# Side-chain changes in a minibinder against a Caulobacter gene transfer agent family protein

A tryptophan sits in a loop beside a helical stretch rich in leucine and alanine, offering both a broad ring and a hydrogen-bond donor. It belongs to our target, a gene transfer agent family protein from Caulobacter.

Target sequence: MRYDGSIQLSFGGGRHTFRLALGELQELEEVCGDRKPDGSIRRVGPGLVLDRLRTNQWTTADVLHTIRLGLIGGGMNQYEAQRLADRYVAERPAWYENALVALAALDAALAEPDESLGELGAEGTGTGSQTAGSPSPASTETPAP

Starting 70-residue minibinder: MKRERRKKVRERLKKLGKKMPIAYSFRQYIKKADEEGKFSEDSSVYENIREVLKHRGVSEKKIDEILGAD

Structure prediction before any mutation:
């Protein structure tokens, strides 16, 4: 099964395709970033947003914008995605159910089976992760230190 | 039955979380959604957890065991 980082999730009373490709991830970095004293934004890595979602330490921006951008990357018109996210996340009290949707969407986009998951039964020896997730030139090397 | 199921699911997710940290997160989200008063059998929580476990390569049989199969 070919996998492009998309996942079907139930949200807002319907099922939707969520996908965060590079463009969506880059925008997520900005909208979930930290405001610096000079008013500019320090971007946050999508992996940190995922970690916040995994540890239930998310911000409302993490939830709202992961959902919004996931819908856009999944093919929804950006204005409809904004409206749906506002209606069911910003204006609704179901934050933990919505945070789970955000967690699921971002987890699917970043797919880290070896780093956080331990051994997979199906041929997971050394090649279970994407090569993009391991930029090391050595294909089988463990950490140098 | 419903409350018993949620407790069993959380215990199974805790065990899975030793190998798959996101499963520990699911355990906490089930508890929090229940405390928020928004967790019901018609909520999307279990369906979305299933989709993530499938994405991660967990077999449907194992997922059914973990989630208690409605």
């Amino acid at each position: 099964m070919r996998y492009d980082g998309s996942i079907q999730l139930s949200f807002g009373g319907g099922r939707h395709t969520f996908r965060l490709a590079l463009g969506e991830l880059q925008e997520l970095e900005e909208v979930c970033g930290d405001r610096k004293p000079d008013g500019s934004i320090r971007r946050v890595g999508p992996g940190l947003v995922l970690d916040r979602l995994r540890t239930n330490q998310w911000t409302t921006a993490d939830v709202l914008h992961t959902i919004r951008l996931g819908l856009i990357g999944g093919g929804m018109n950006q204005y409809e995605a904004q409206r749906l996210a506002d209606r069911y996340v910003a204006e609704r009290p179901a934050w933990y159910e919505n945070a789970l949707v955000a967690l699921a969407a971002l987890d699917a986009a970043l797919a880290e089976p070896d780093e956080s998951l331990g051994e997979l039964g199906a041929e997971g020896t050394g090649t279970g992760s994407q090569t993009a997730g391991s930029p090391s030139p050595a294909s089988t090397e463990t950490p140098a230190p | 039955m419903k409350r018993e199921r949620r407790k069993k699911v959380r215990e199974r997710l805790k065990k899975l979380g030793k190998k798959m940290p996101i499963a520990y997160s699911f355990r906490q989200y089930i508890k929090k959604a229940d405390e928020e008063g928004k967790f019901s059998e018609d909520s999307s929580v279990y369906e979305n957890i299933r989709e993530v476990l499938k994405h991660r390569g967990v077999s449907e049989k194992k997922i059914d065991e973990i989630l208690g199969a409605d």

All structures and binding outcomes here come from computation, with no measurement behind them.

Initially, the binder's second helix sets Tyr29 against that tryptophan, Trp58, and Phe26 against target Leu100 and Leu103. Its third helix runs along the target strand containing Ile7 to Ser10. Each variant is compared with the parent, meaning the best design so far.

## I49V and E51D

This variant is level with the parent by the score. Both changes shorten third-helix side chains: valine nearly lets go of target Leu100, while aspartate loses target Ile7 but keeps the salt bridge to Arg15. The lost packing appears dispensable here.

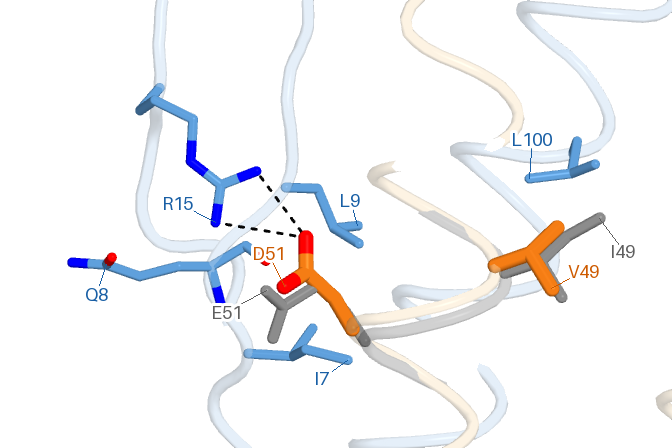
I49V and E51D near target Ile7, Arg15 and Leu100, with old side chains gray, new ones orange and target residues blue. Each close-up shows one of several predicted models, with close polar atoms joined by dashes; a bond that most other predictions lack is treated as absent in the text.

## K38R and E47K

Predicted stability stays about the same. The new loop arginine forms a salt bridge with target Glu97, but approaches the like charge of target Arg92. Binder Lys47 gives up glutamate's bonds to target Ser10 and Arg15, so gains and losses may cancel.

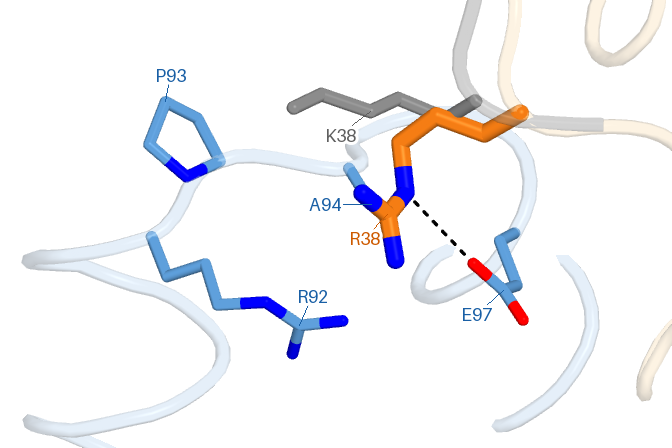
K38R with target Arg92, Ala94 and Glu97.

## K32E and I49V

These changes are predicted to destabilize the complex. Because I49V was tolerated earlier, suspicion falls on the charge reversal in the second helix. Glutamate still rests against target Tyr96, as lysine did, so the contacts leave the cause open.

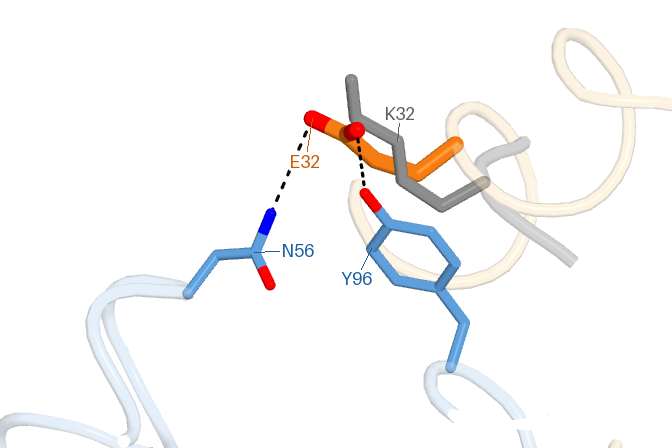
K32E beside target Asn56 and Tyr96.

## Y29L and E51R

The score hardly separates this variant from the parent. Leucine keeps target Ala99 and Leu100, but loses tyrosine's wider packing and its hydrogen bonds to target Trp58 and the Leu53 backbone. Binder Arg51 hydrogen-bonds to target Gln8, which may compensate, although it now meets target Arg15 with a like charge.

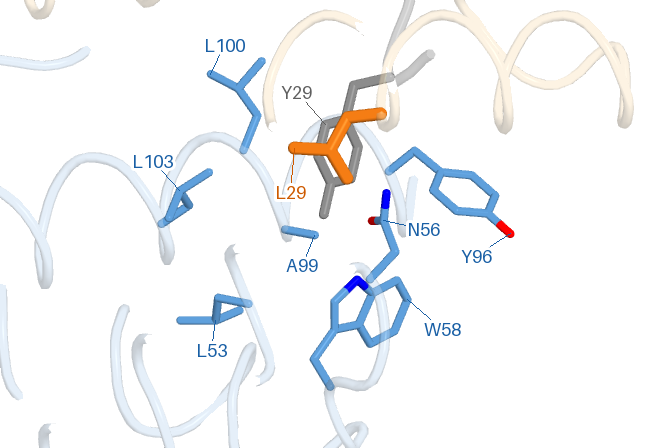
Y29L among target Leu53, Trp58, Tyr96, Ala99 and Leu100.

## K38H and S44T

The pair is predicted to make little difference. Binder Lys38 only grazed the target, and histidine finds no lasting contact. In the third helix, threonine preserves serine's hydroxyl, its contact with target Ser10 and one hydrogen bond to target Glu97.

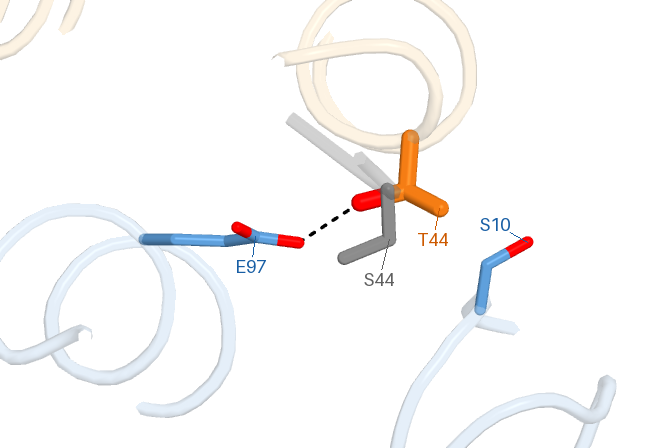
S44T with target Ser10 and Glu97.

## M20D and N48H

This variant is far inferior by the score. Binder Asp20 puts a charge against target Leu117, where the loop's methionine offered a hydrophobic partner. In the third helix, His48 keeps the hydrogen bond to the target Ser10 backbone and reaches Leu100 and Val101, while binder Phe26 loses target Leu103. Either the charge or the bulkier ring could be responsible.

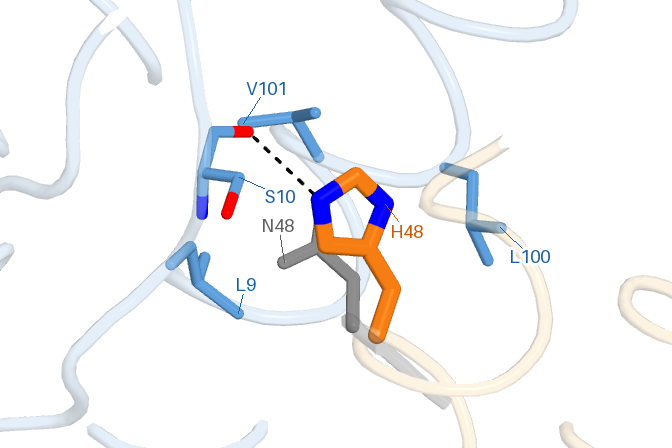
N48H among target Leu9, Ser10, Leu100 and Val101.

## I22F and N48L

Together these are predicted to destabilize the complex greatly. Phe22, in the binder's second helix, adds contact with target Ala104. Binder Leu48 reaches target Leu100 and Val101, but its side chain cannot hydrogen-bond to the Ser10 backbone, and neighbouring packing is lost. Both replacements of Asn48 accompany large setbacks, suggesting that a compact amide suits this strand, though neither is tested alone.

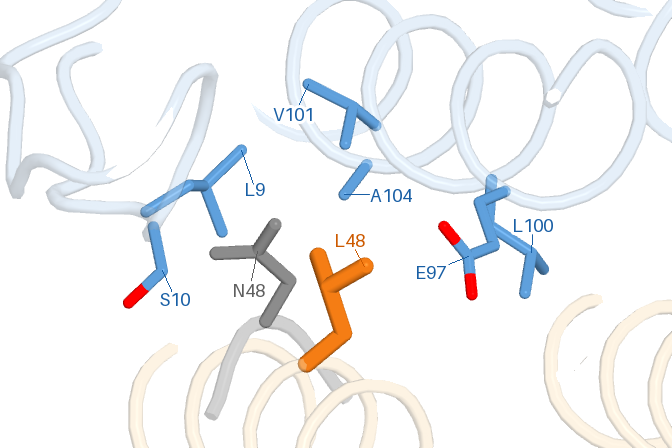
N48L with target Leu9, Ser10, Leu100 and Val101.

## K19L and K32I

By the score, the result is inferior. Position 19 in the binder's first helix has no lasting target contact before or after, and Ile32 still meets target Tyr96. Binder Ser44 loses target Ser10, but that also happens in a neutral variant, so the contacts explain little.

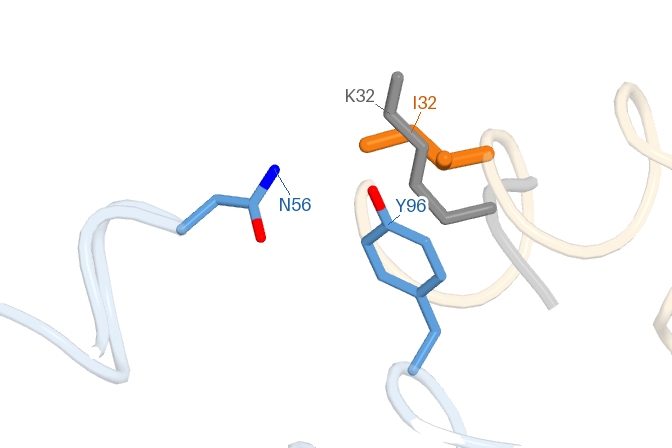
K32I beside target Asn56 and Tyr96.

## F26Y and E47Y

The two tyrosines are predicted to destabilize the complex. Binder Tyr26 hydrogen-bonds to the target Leu100 backbone but leaves Leu103. Binder Tyr47 trades polar bonds for packing against target Leu9, Ser10 and Arg15. The binder shifts and its Glu51 also loses the Arg15 salt bridge, suggesting that the added bulk disturbs the fit.

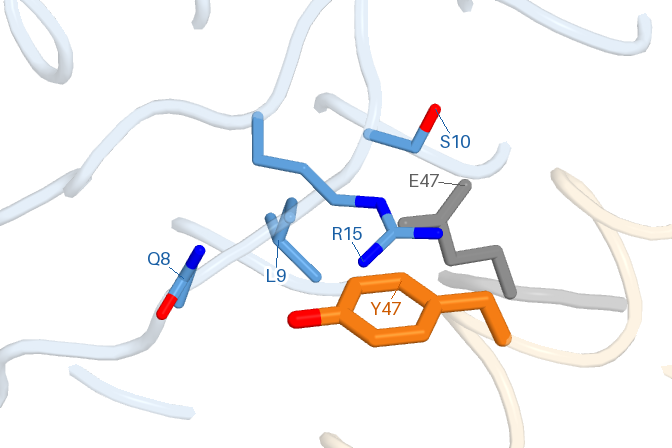
E47Y alongside target Leu9, Ser10 and Arg15.

## K32A and V52I

This variant scores as inferior to the parent. Binder Ala32 still touches target Tyr96, and Ile52 in the third helix keeps target Ala104, leaving no obvious lost contact. Every replacement of Lys32 has accompanied a decline, so its length or positive charge may matter.

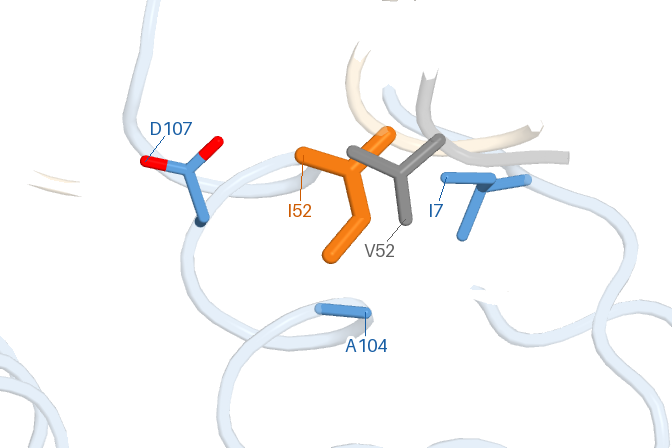
V52I near target Ile7, Ala104 and Asp107.

## M20N and H55N

The prediction is a less stable complex. Binder Asn20 loses methionine's contact with target Leu117. In the third helix, Asn55 retains the hydrogen bond to target Tyr3 but loses histidine's packing against Tyr3 and Ala108. Reduced surface contact at either position is a plausible cause.

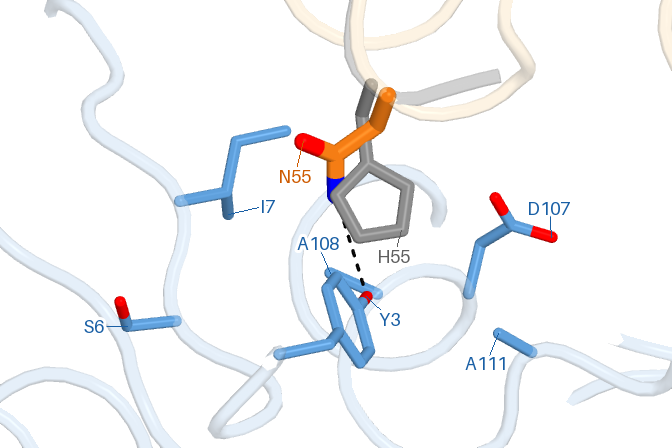
H55N with target Tyr3, Ile7 and Ala108.

## M20R and F26H

The score places this variant far below the parent. Binder Arg20 leaves target Leu117 for Asp114. Binder His26 remains against target Leu100 and Leu103, but presents them with a more polar ring. Both changes plausibly spoil a hydrophobic match.

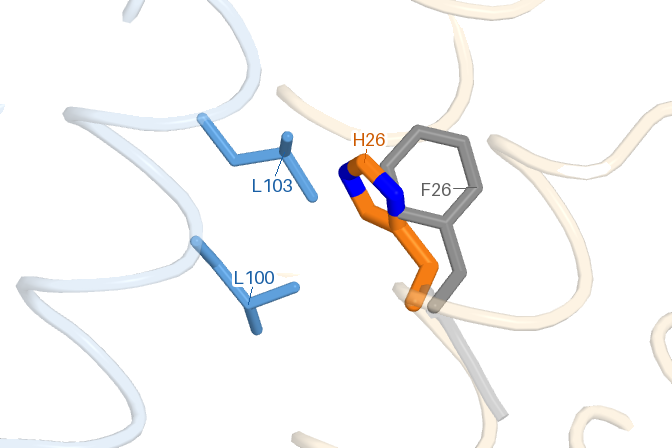
F26H against target Leu100 and Leu103.

## E41N and H55R

These changes are predicted to stabilize the complex, and both are carried forward. Where binder Glu41 had no lasting contact, Asn41 bonds through its backbone to target Glu97, and neighbouring Ser40 joins in. Binder Arg55 keeps target Tyr3, gives up Ile7 and adds a hydrogen bond to the Ala108 backbone. The gain could come from the loop's new bonds, arginine's longer reach or both.

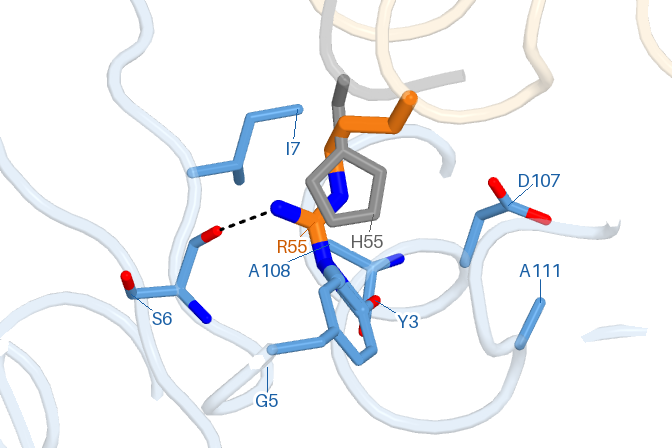
H55R among target Tyr3, Ile7, Asp107 and Ala108.

## F26Y and V58Y

Against the new parent, this variant is inferior by the score. The binder's loop gains contact with target Glu119 through Tyr58. Binder Tyr26 again bonds to the target Leu100 backbone, this time keeping Leu103. In both F26Y variants, binder Ile49 loses target Leu100, hinting that accommodating the hydroxyl has a cost.

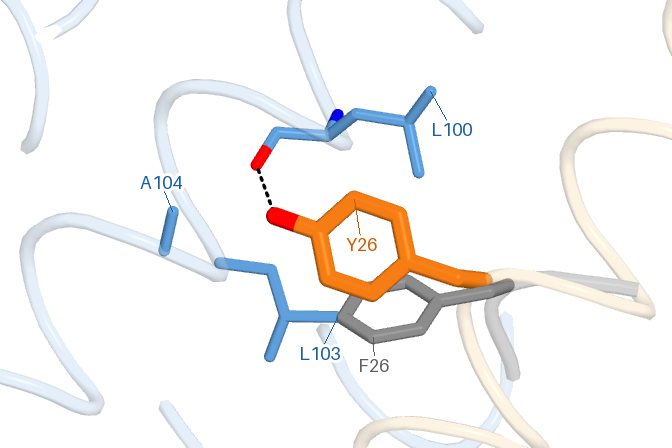
F26Y with target Leu100, Leu103 and Ala104.

## Y29R and K54R

A large destabilization is predicted. Binder position 54 makes no lasting contact either way, which points to Y29R. Arginine keeps target Tyr96 and Leu100 and bonds to the Tyr96 backbone, but loses Leu53, Asn56, Trp58, Ala99 and Leu103. Since leucine was tolerated despite similar losses, a charge in this largely hydrophobic patch is the likelier problem.

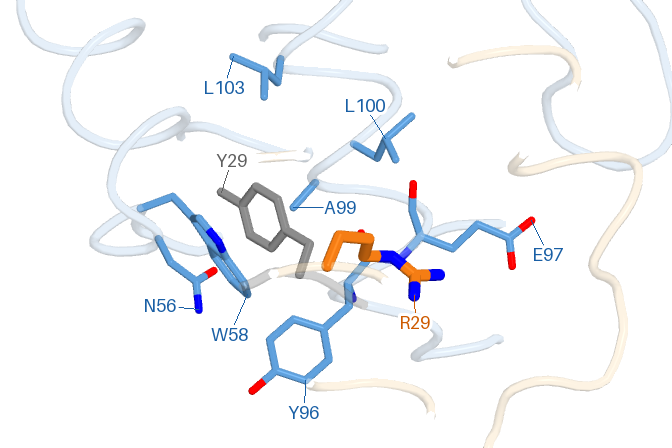
Y29R among target Trp58, Tyr96, Leu100 and Leu103.

## E47G and E51P

This variant roughly ties with the parent by the score. Both salt bridges to target Arg15 disappear, while binder Pro51 keeps contact with target Ile7. The bridges therefore seem optional. Glycine and proline usually weaken helices, and the contacts do not explain their tolerance here.

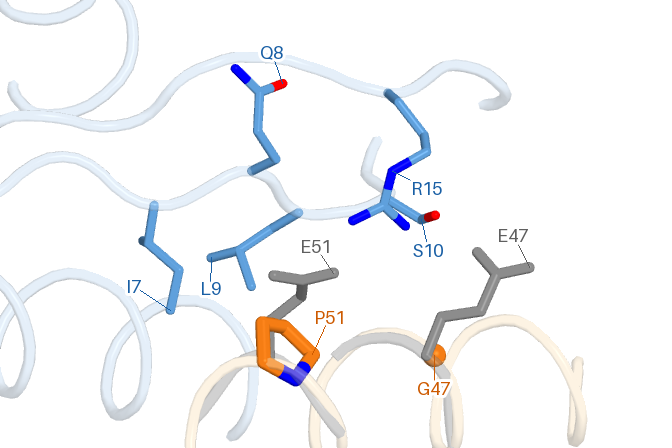
E47G and E51P near target Ile7, Ser10 and Arg15.

## F39H and R56N

Predicted stability is essentially unchanged. Either ring at binder loop position 39 only brushes target Glu97. In the third helix, Asn56 gives up the salt bridge to target Asp107 and merely skims the region around Pro113, so that bridge also appears expendable.

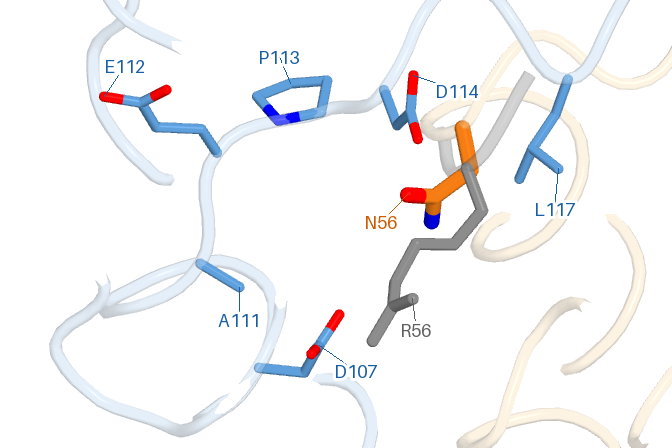
R56N with target Asp107, Pro113, Asp114 and Leu117.

## S40Y and R56Y

This variant is superior by the score and becomes the parent. Binder Tyr40 keeps its backbone bond to target Glu97 and replaces serine's side-chain bond with packing against Ala94 and Glu97. Binder Tyr56 exchanges the salt bridge to target Asp107 for a hydrogen bond, lies against Pro113 and Leu117, and bonds backbone to backbone with Gly118. Either ring may help by covering more surface while polar contacts persist.

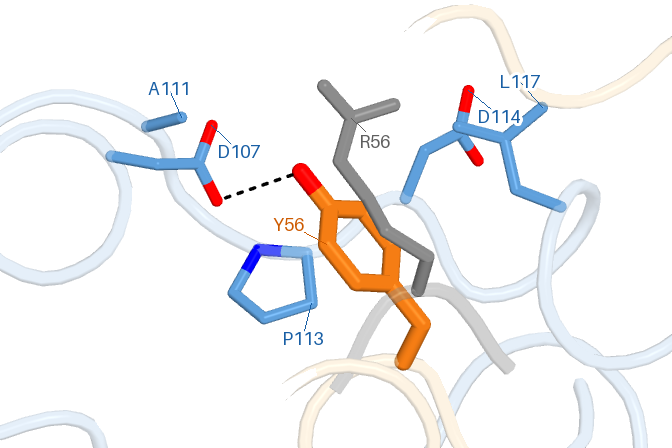
R56Y among target Asp107, Pro113 and Leu117.

## N41I and E47K

The pair is predicted to destabilize the complex. Binder Ile41 touches target Glu97, but both it and Tyr40 lose their backbone bonds to that residue. Binder Lys47 loses the salt bridge to target Arg15. E47K appeared in a neutral variant of an earlier parent, making the disturbed loop the likelier cause.

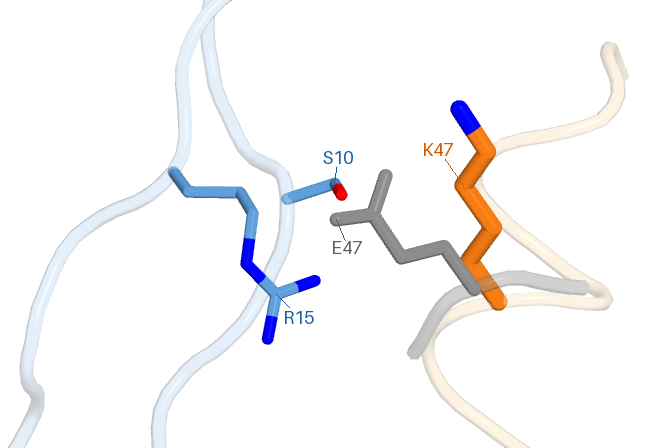
E47K beside target Ser10 and Arg15.

## The final design and what this target wants

The best design carries S40Y, E41N, H55R and R56Y. It is far superior to the start by the score, and its interface is predicted with confidence.

Final sequence: MKRERRKKVRERLKKLGKKMPIAYSFRQYIKKADEEGKFYNDSSVYENIREVLKRYGVSEKKIDEILGAD

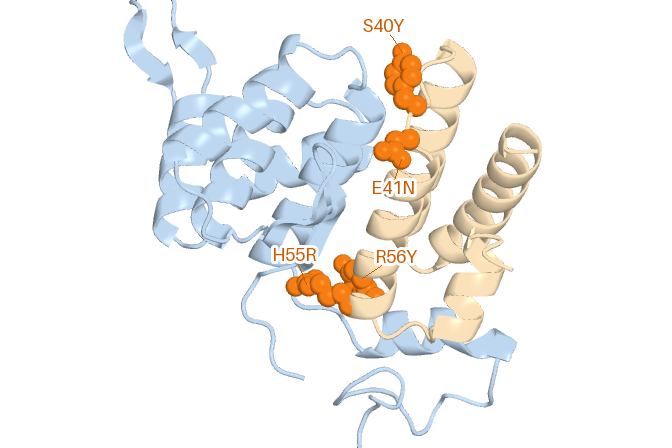
The final complex, with the target pale blue, the binder pale orange and side chains that differ from the start as orange spheres.

At the centre, the predictions favor uncharged, largely hydrophobic side chains: binder Phe26 against target Leu100 and Leu103, and Tyr29 reaching target Trp58. They also favor keeping binder Met20 beside target Leu117, Lys32 beside target Tyr96, and the small amide of Asn48 at the target Ser10 backbone. Since changes came in pairs, these individual preferences are inferences.

Around that centre, they favor a binder loop with Tyr40 and Asn41 that offers its backbone to target Glu97. The third helix does best with large side chains that both pack and hydrogen-bond. In the final model, binder Arg55 forms a salt bridge with target Asp107 and bonds to the Ala108 and Ala111 backbones, while binder Tyr56 covers target Pro113 and Leu117.

Salt bridges to target Arg15 appear negotiable. The binder changes to avoid, as far as these predictions go, are polar replacements at 20 and 26, a positive charge at 29, replacement of Lys32 or Asn48, and anything that breaks the loop's backbone bonds to target Glu97.